# Redesigning a minibinder against a Tol-pal system thioesterase

Our target is the Tol-pal system-associated acyl-CoA thioesterase from Betaproteobacteria.

Target sequence: MPLSIRVYYEDTDAAGIVYYANYMRFLERGRTELLRHLGHEQSALATRQMAFAVRSVHAEYLKPAKLDDLIVVETVVESVGRVQVMFAQQVTRDGEQLLDARIRVACIDPTRGKPVPMPCDIYQQLKALMAQPKAELPE

Starting minibinder: NSLRLELTFPAPLDEEEVRKLVEEFVALFRDFSSSDSFSYSVRSRRDKDGKRFTISIHIELKRR

In silico complex, binder last:
């Protein structure tokens, strides 16, 4: 699912390029919009006593994004487990890859900080979106 | 509670850049954690072809 983002001054360092950690903000927006598209806004998830927490990031930084670039964040569900999801995400500019990432998120009880089973509706929706058939992540 | 990062770059990062990177990732993910403190470890390696540089970071959130 694509999300277009304009790179603003606030996203860049003094040299006018996006600092490495700031890409995670772009990726997070991509995942948030995917969930919104499925009918799950972040505020509503909070009332269900659940949160998604990033547990691992694998990222390859290929080329920098610059001030005023129009970048596209692509978000794909790579695999889904009972308590976690692996997202495959890319940042491109005019079809050129800038960043390639795999982000593992866990479904947690924010009060206790422990993994909890994903609500069934969200689990089924994410499983239906998987890019290709593959084994579920170990739990 | 932990966070694992494996980040690959086309050029090596110096110690100051690595420290800033860790601080920025910790700040980024703090909002969904109630932890008061953290510890971290960093391991760097160059890929076999010498053209890619990978930093592995493990961040442990400490409870109080």
């Amino acid at each position: 699912m694509p999300l277009s983002i304009r790179v603003y001054y606030e996203d860049t360092d003094a040299a006018g390029i996006v600092y490495y950690a700031n890409y995670m903000r772009f990726l997070e927006r991509g995942r948030t919009e995917l969930l919104r598209h499925l009918g799950h806004e972040q505020s509503a998830l909070a009332t269900r006593q659940m949160a998604f927490a990033v547990r691992s990031v694998h990222a390859e930084y290929l080329k920098p994004a610059k001030l005023d670039d129009l970048i596209v964040v692509e978000t794909v569900v790579e695999s889904v487990g009972r308590v976690q999801v692996m997202f495959a995400q890319q940042v491109t500019r005019d079809g050129e890859q800038l960043l390639d990432a795999r982000i593992r998120v866990a479904c947690i009880d924010p009060t206790r900080g422990k993994p909890v089973p994903m609500p069934c509706d969200i689990y089924q929706q994410l499983k239906a979106l998987m890019a290709q058939p593959k084994a579920e992540l170990p739990e | 509670n932990s966070l694992r990062l494996e980040l690959t770059f086309p050029a090596p990062l110096d110690e100051e850049e690595v420290r800033k990177l860790v601080e920025e990732f910790v700040a980024l993910f703090r909002d969904f954690s109630s932890s008061d403190s953290f510890s971290y470890s960093v391991r760097s390696r160059r890929d076999k072809d010498g053209k890619r540089f990978t930093i592995s970071i493990h961040i442990e959130l400490k409870r109080r």

Every structure and outcome we discuss is computed from a predicted interface, not measured.

## Trial 1: Binder positions 5, 9, 25 and 32

Binding under L5->F, F9->Y, F25->L and F32->Y is predicted to be preserved. On the binder's first strand, F5 still meets target V57, and Y9 keeps its ring against target Y20 and Y61. On the helix, L25 gives up target A21 and only grazes M24, while Y32 brushes target P110. Conservative swaps seem tolerable here, and the starting design remains our baseline.

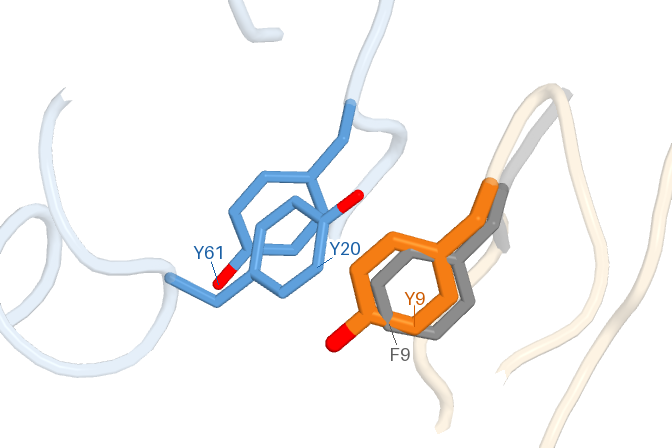
F9->Y beside target Y20 and Y61, with the old side chain gray, the new one orange and the target's residues blue. Here and below, any dashes link polar atoms that lie close in one sampled model; the text follows the consensus of the predictions, so the two can differ.

## Trial 2: Binder positions 5, 8, 20 and 28

Give the binder L5->V, T8->Q, K20->Q and L28->Y, and it is expected to bind about as before. Q8 keeps the backbone hydrogen bonds to target A59 and Y61, and V5 still reaches target V57. Y28 adds contact with target M24 and a hydrogen bond to target E28, while Q20 largely lets go of target Y19. Gains and losses may cancel, and we keep the baseline.

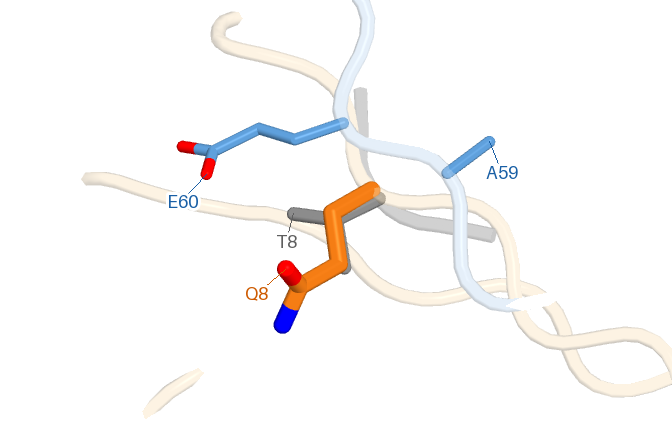
T8->Q with target A59 and E60.

## Trial 3: Binder positions 6, 7, 24 and 25

Here we assess the E6->A, L7->E, E24->A, F25->M variant, and its predicted binding is far weaker than the baseline's. It finds no reliable placement, so we reason from the old contacts. Binder E6 lies against target H58, L7 against Y61, and E24 and F25 against the patch around A21. Putting a charge in place of leucine beside an aromatic ring is a plausible culprit, though any of these changes could contribute.

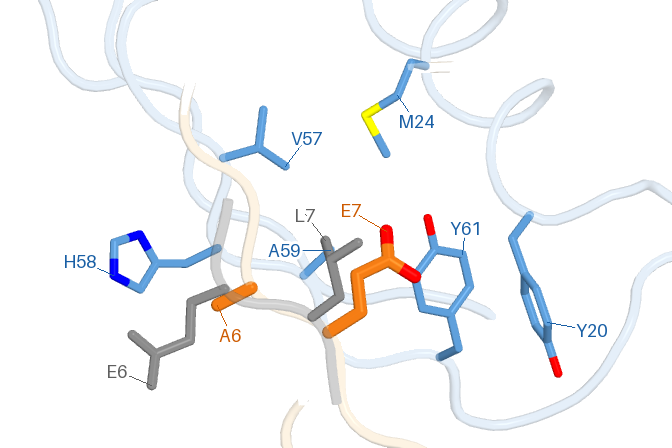
E6->A and L7->E, laid onto the baseline's pose, with target Y20, M24, V57, H58, A59 and Y61.

## Trial 4: Binder positions 2 and 6

Under S2->K and E6->T, modelled binding is preserved. K2, like the serine, only skims target R55. T6 keeps the backbone hydrogen bonds to target V57 and A59 and still rests against H58. So position 6 apparently needs no negative charge, and threonine suits a strand well. The baseline stays.

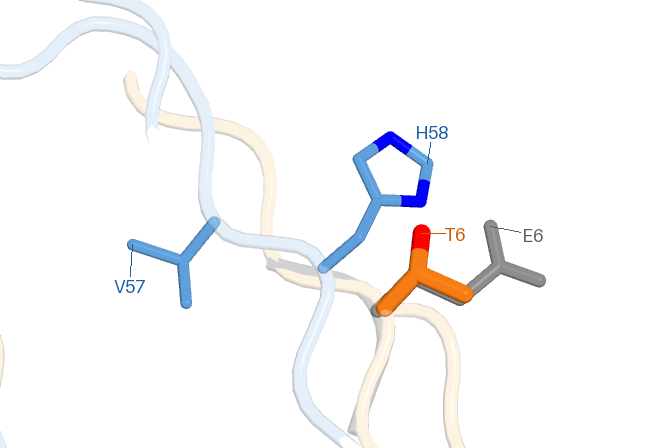
E6->T with target V57 and H58.

## Trial 5: Binder positions 5, 6, 13 and 20

With L5->E, E6->D, L13->G and K20->W, the binder is predicted to bind far less readily, and its placement is uncertain. In the baseline, L5 covers target V57, E6 pairs with the target strand, L13 grazes target Y20 and K20 leans on target Y19. Glutamate is a poor partner for valine, and aspartate tends to disfavor strands. Either could disturb the pairing, but we cannot separate them from the other changes.

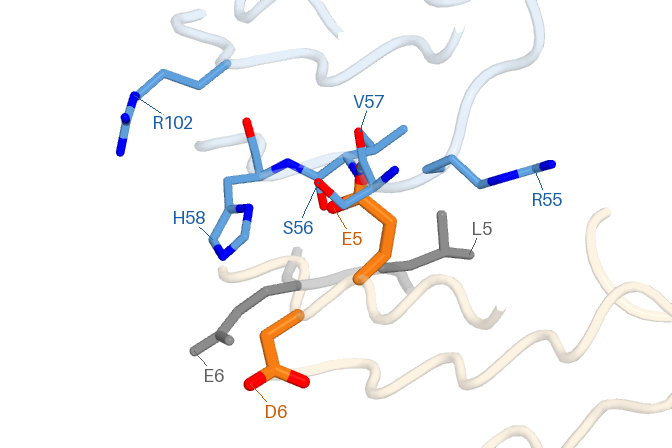
E6->D and L5->E, laid onto the baseline's pose, with target R55, S56, V57, H58 and R102.

## Trial 6: Binder positions 10 and 52

Next is the P10->D, R52->Q variant, whose computed binding is on par with the baseline's. Position 10 stays on the fringe of target Y61 and L62. Q52 loses the arginine's salt bridge to target E60 and its hydrogen bond to the Y61 backbone. Meanwhile, binder E24 gains hydrogen bonds to the backbone of target Y20 and A21. The salt bridge looks dispensable, or at least replaceable, and our baseline is unchanged.

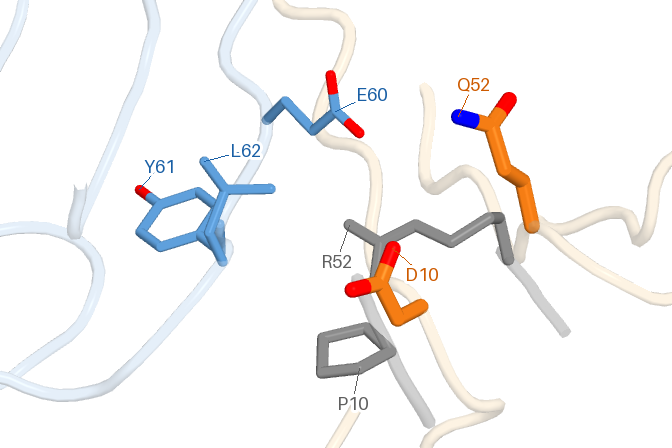
R52->Q and P10->D with target E60, Y61 and L62.

## Trial 7: Binder positions 25 and 59

Binding under F25->H and I59->L is predicted to hold steady. The phenylalanine sits against target A21 and M24, whereas the histidine meets Y20 and A21. Position 59, on the binder's third strand, has no lasting target contact either way. A smaller, more polar ring seems acceptable in this setting, but gives us no reason to switch.

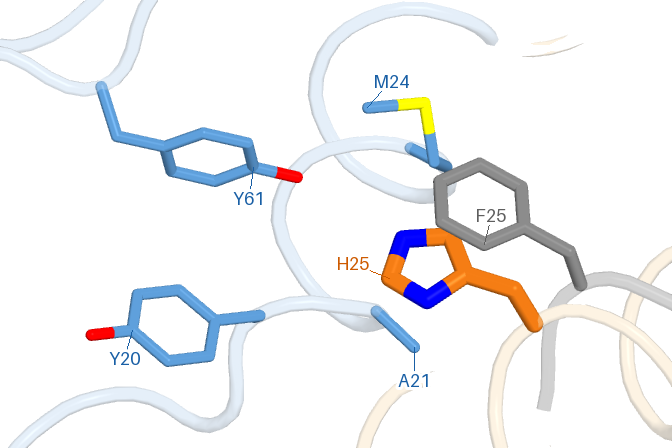
F25->H with target Y20, A21, M24 and Y61.

## Trial 8: Binder positions 1 and 4

Carrying N1->D and R4->N, the binder is expected to bind much as before. D1 forms a salt bridge with target R55. N4 removes a positive charge near target R104 and keeps the backbone hydrogen bonds to R55 and V57. Both sound helpful, yet the baseline stands, perhaps because water screens charges at this end of the strand.

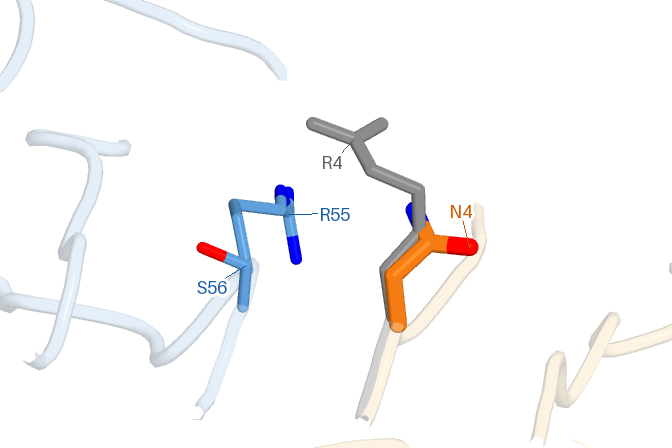
R4->N with target R55 and S56.

## Trial 9: Binder positions 5, 6, 7 and 13

Now consider the L5->I, E6->K, L7->F, L13->V variant, whose modelled binding is far weaker than the baseline's. I5, K6 and V13 keep their predecessors' contacts. F7 reaches beyond target Y61 to M24, V57 and A59, but binder F25, L28 and F29 lose target A21, R25 and V54, respectively. The larger ring may be wedging the binder's helix away, although the lysine beside target H58 could also matter.

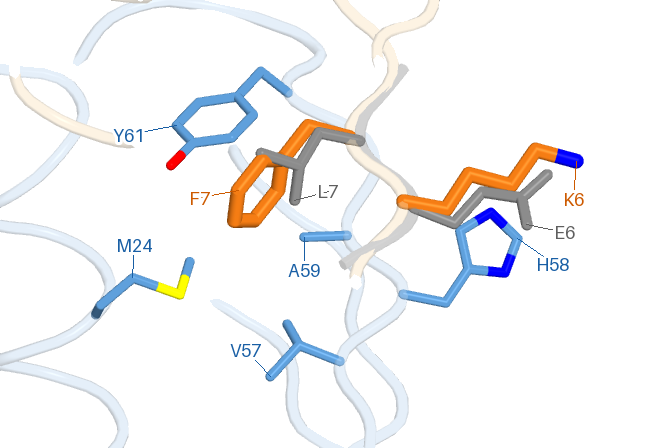
E6->K and L7->F with target M24, V57, H58, A59 and Y61.

## Trial 10: Binder positions 7 and 9

Under L7->F and F9->M, predicted binding is impaired. Again F7 spreads across target M24, V57, A59 and Y61. M9 holds target Y20 but loses Y61, and binder R52 no longer lies against target E60. Both variants with F7 fare poorly, so touching more residues need not mean fitting better. Still, losing the ring at position 9 could explain this result too.

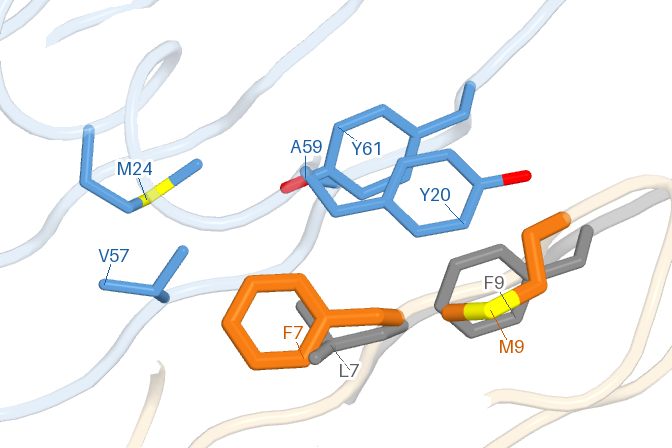
L7->F and F9->M with target Y20, M24, V57, A59 and Y61.

## Trial 11: Binder positions 9, 10, 21 and 25

With F9->M, P10->F, L21->Y and F25->I, the binder is computed to bind far less readily. M9 reaches both target Y20 and Y61 this time. F10 settles against target Y61 and L62 and adds a backbone hydrogen bond, Y21 meets target Y20, and I25 keeps A21 but loses M24. These contacts hardly explain so large a drop. Methionine at 9 does recur from the last trial, hinting that the target's tyrosines prefer an aromatic partner.

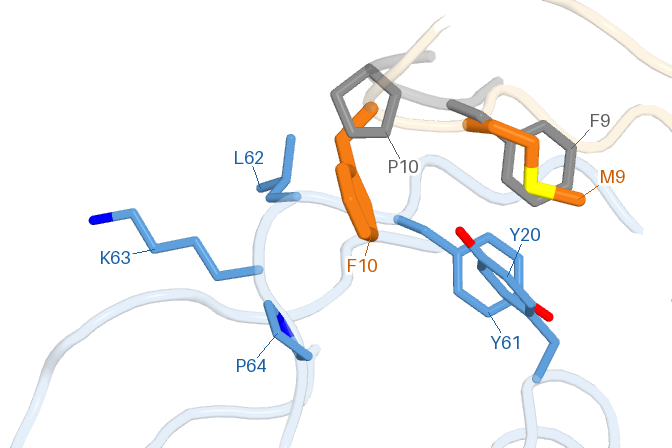
P10->F and F9->M with target Y20, Y61, L62, K63 and P64.

## Trial 12: Binder positions 8 and 24

We turn to the T8->I, E24->Q variant, and its predicted binding is stronger than the baseline's. I8 keeps the strand pairing and now spans target H58 as well as E60, as suits a larger, strand-favoring side chain. Q24 stays against target Y19 and hydrogen-bonds to the backbone of Y20 and A21. Its amide can donate hydrogen bonds as well as accept them. Binder L21 and F25 also close onto target Y20. Either change could be responsible, and we carry both into a new baseline.

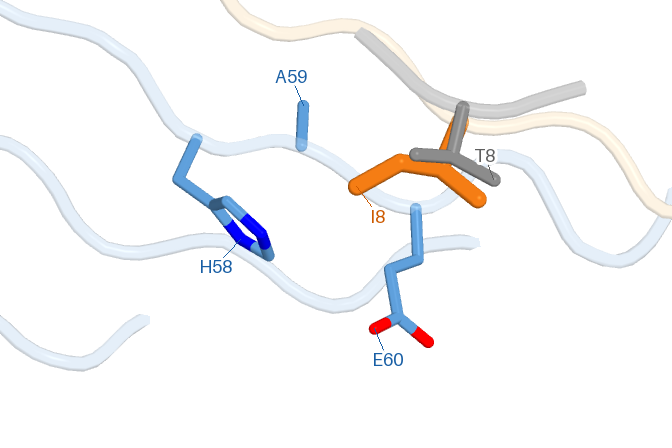
T8->I with target H58, A59 and E60.

## Trial 13: Binder positions 8 and 25

Binding under I8->T and F25->H is predicted to be impaired. Threonine gives up target H58, histidine retains only target A21, and binder Q24 loses its hydrogen bond to the A21 backbone. Remember that F25->H is tolerated in trial 7. That points toward the lost isoleucine, although histidine sits differently here and may share the cost. We keep I8 and F25.

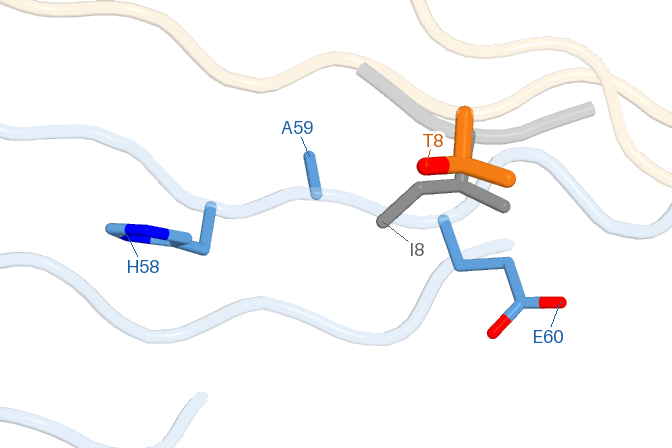
I8->T with target H58, A59 and E60.

## Trial 14: Binder positions 4 and 5

Add R4->M and L5->I, and the binder is expected to bind about as before. M4 keeps the backbone hydrogen bonds to target R55 and V57, and I5 still covers V57. Binder E6 gains a hydrogen bond to target H58, while Q24 loses its bond to target A21. Position 4 again seems to work through its backbone, and the baseline stays.

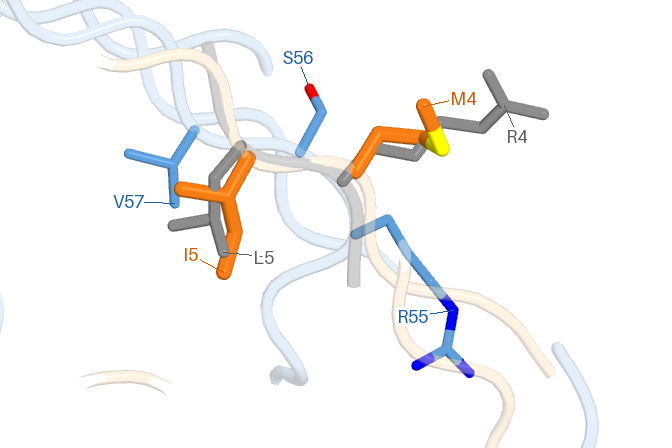
R4->M and L5->I with target R55, S56 and V57.

## Trial 15: Binder positions 21, 31, 37 and 64

Here we assess the L21->I, D31->E, S37->R, R64->N variant, whose modelled binding is stronger than the baseline's. I21 rests on target Y20 just as leucine does, and E31 keeps the salt bridge to target R25. Loop positions 37 and 64 stay clear of the target. Glutamate's longer reach and greater liking for helices might help, but the contacts do not reveal the cause. All these changes enter the baseline.

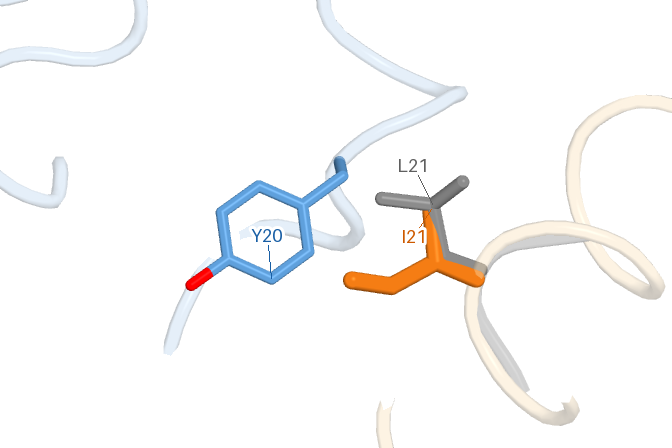
L21->I with target Y20.

## Trial 16: Binder positions 43 and 62

Under R43->P and K62->E, computed binding is impaired. Neither position contacts the target consistently, before or after, so the effect is presumably indirect. Proline lacks a backbone hydrogen-bond donor and may unsettle the binder's second strand. The pair also makes the binder more negative. We keep the baseline.

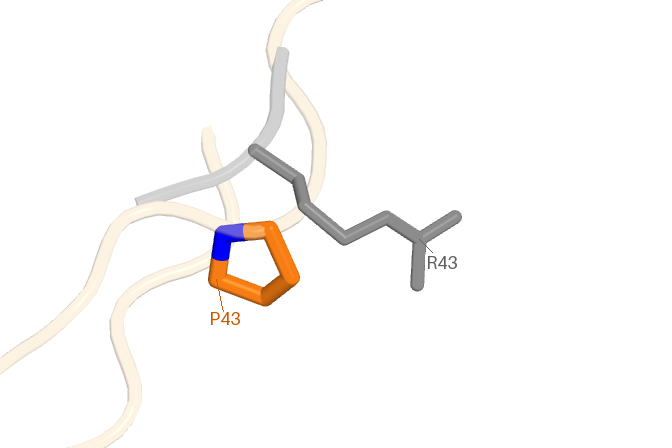
R43->P, with no target residue close enough to be drawn.

## What this target wants from a binder

The best design overall comes from trial 15. It carries T8->I, L21->I, E24->Q, D31->E, S37->R and R64->N, and is predicted to bind better than the start, with a confidently modelled interface.

Final sequence: NSLRLELIFPAPLDEEEVRKIVEQFVALFREFSSSDRFSYSVRSRRDKDGKRFTISIHIELKRN

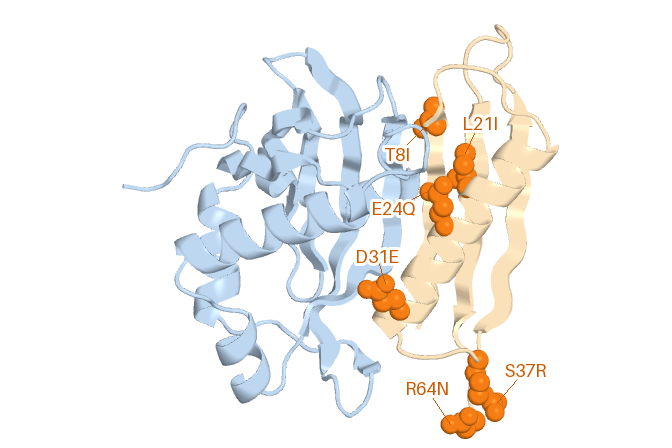
The whole final complex, with the target pale blue, the binder pale orange and side chains that differ from the start as orange spheres.

So what do the predictions favor? First, a binder strand that pairs with target R55 through Y61, using the backbone of positions 4, 6 and 8. Position 4 accepts varied side chains, position 6 takes glutamate or threonine, and the best results have isoleucine at 8, across target H58 and E60. Between them, the predictions favor a hydrophobic residue at 5 against target V57, leucine at 7 against Y61, and an aromatic ring at 9 against Y20 and Y61.

Second, they favor a helix covering target Y19 through R25. Ours uses hydrophobic I21, F25 and L28, with Q24 bonding to the target backbone and E31 pairing with target R25.

Finally, the predictions caution against acidic residues at binder positions 5 and 7, phenylalanine at 7, methionine at 9 and proline in the supporting strand. Each of these appears only alongside other changes, so treat them as suspects rather than proven causes.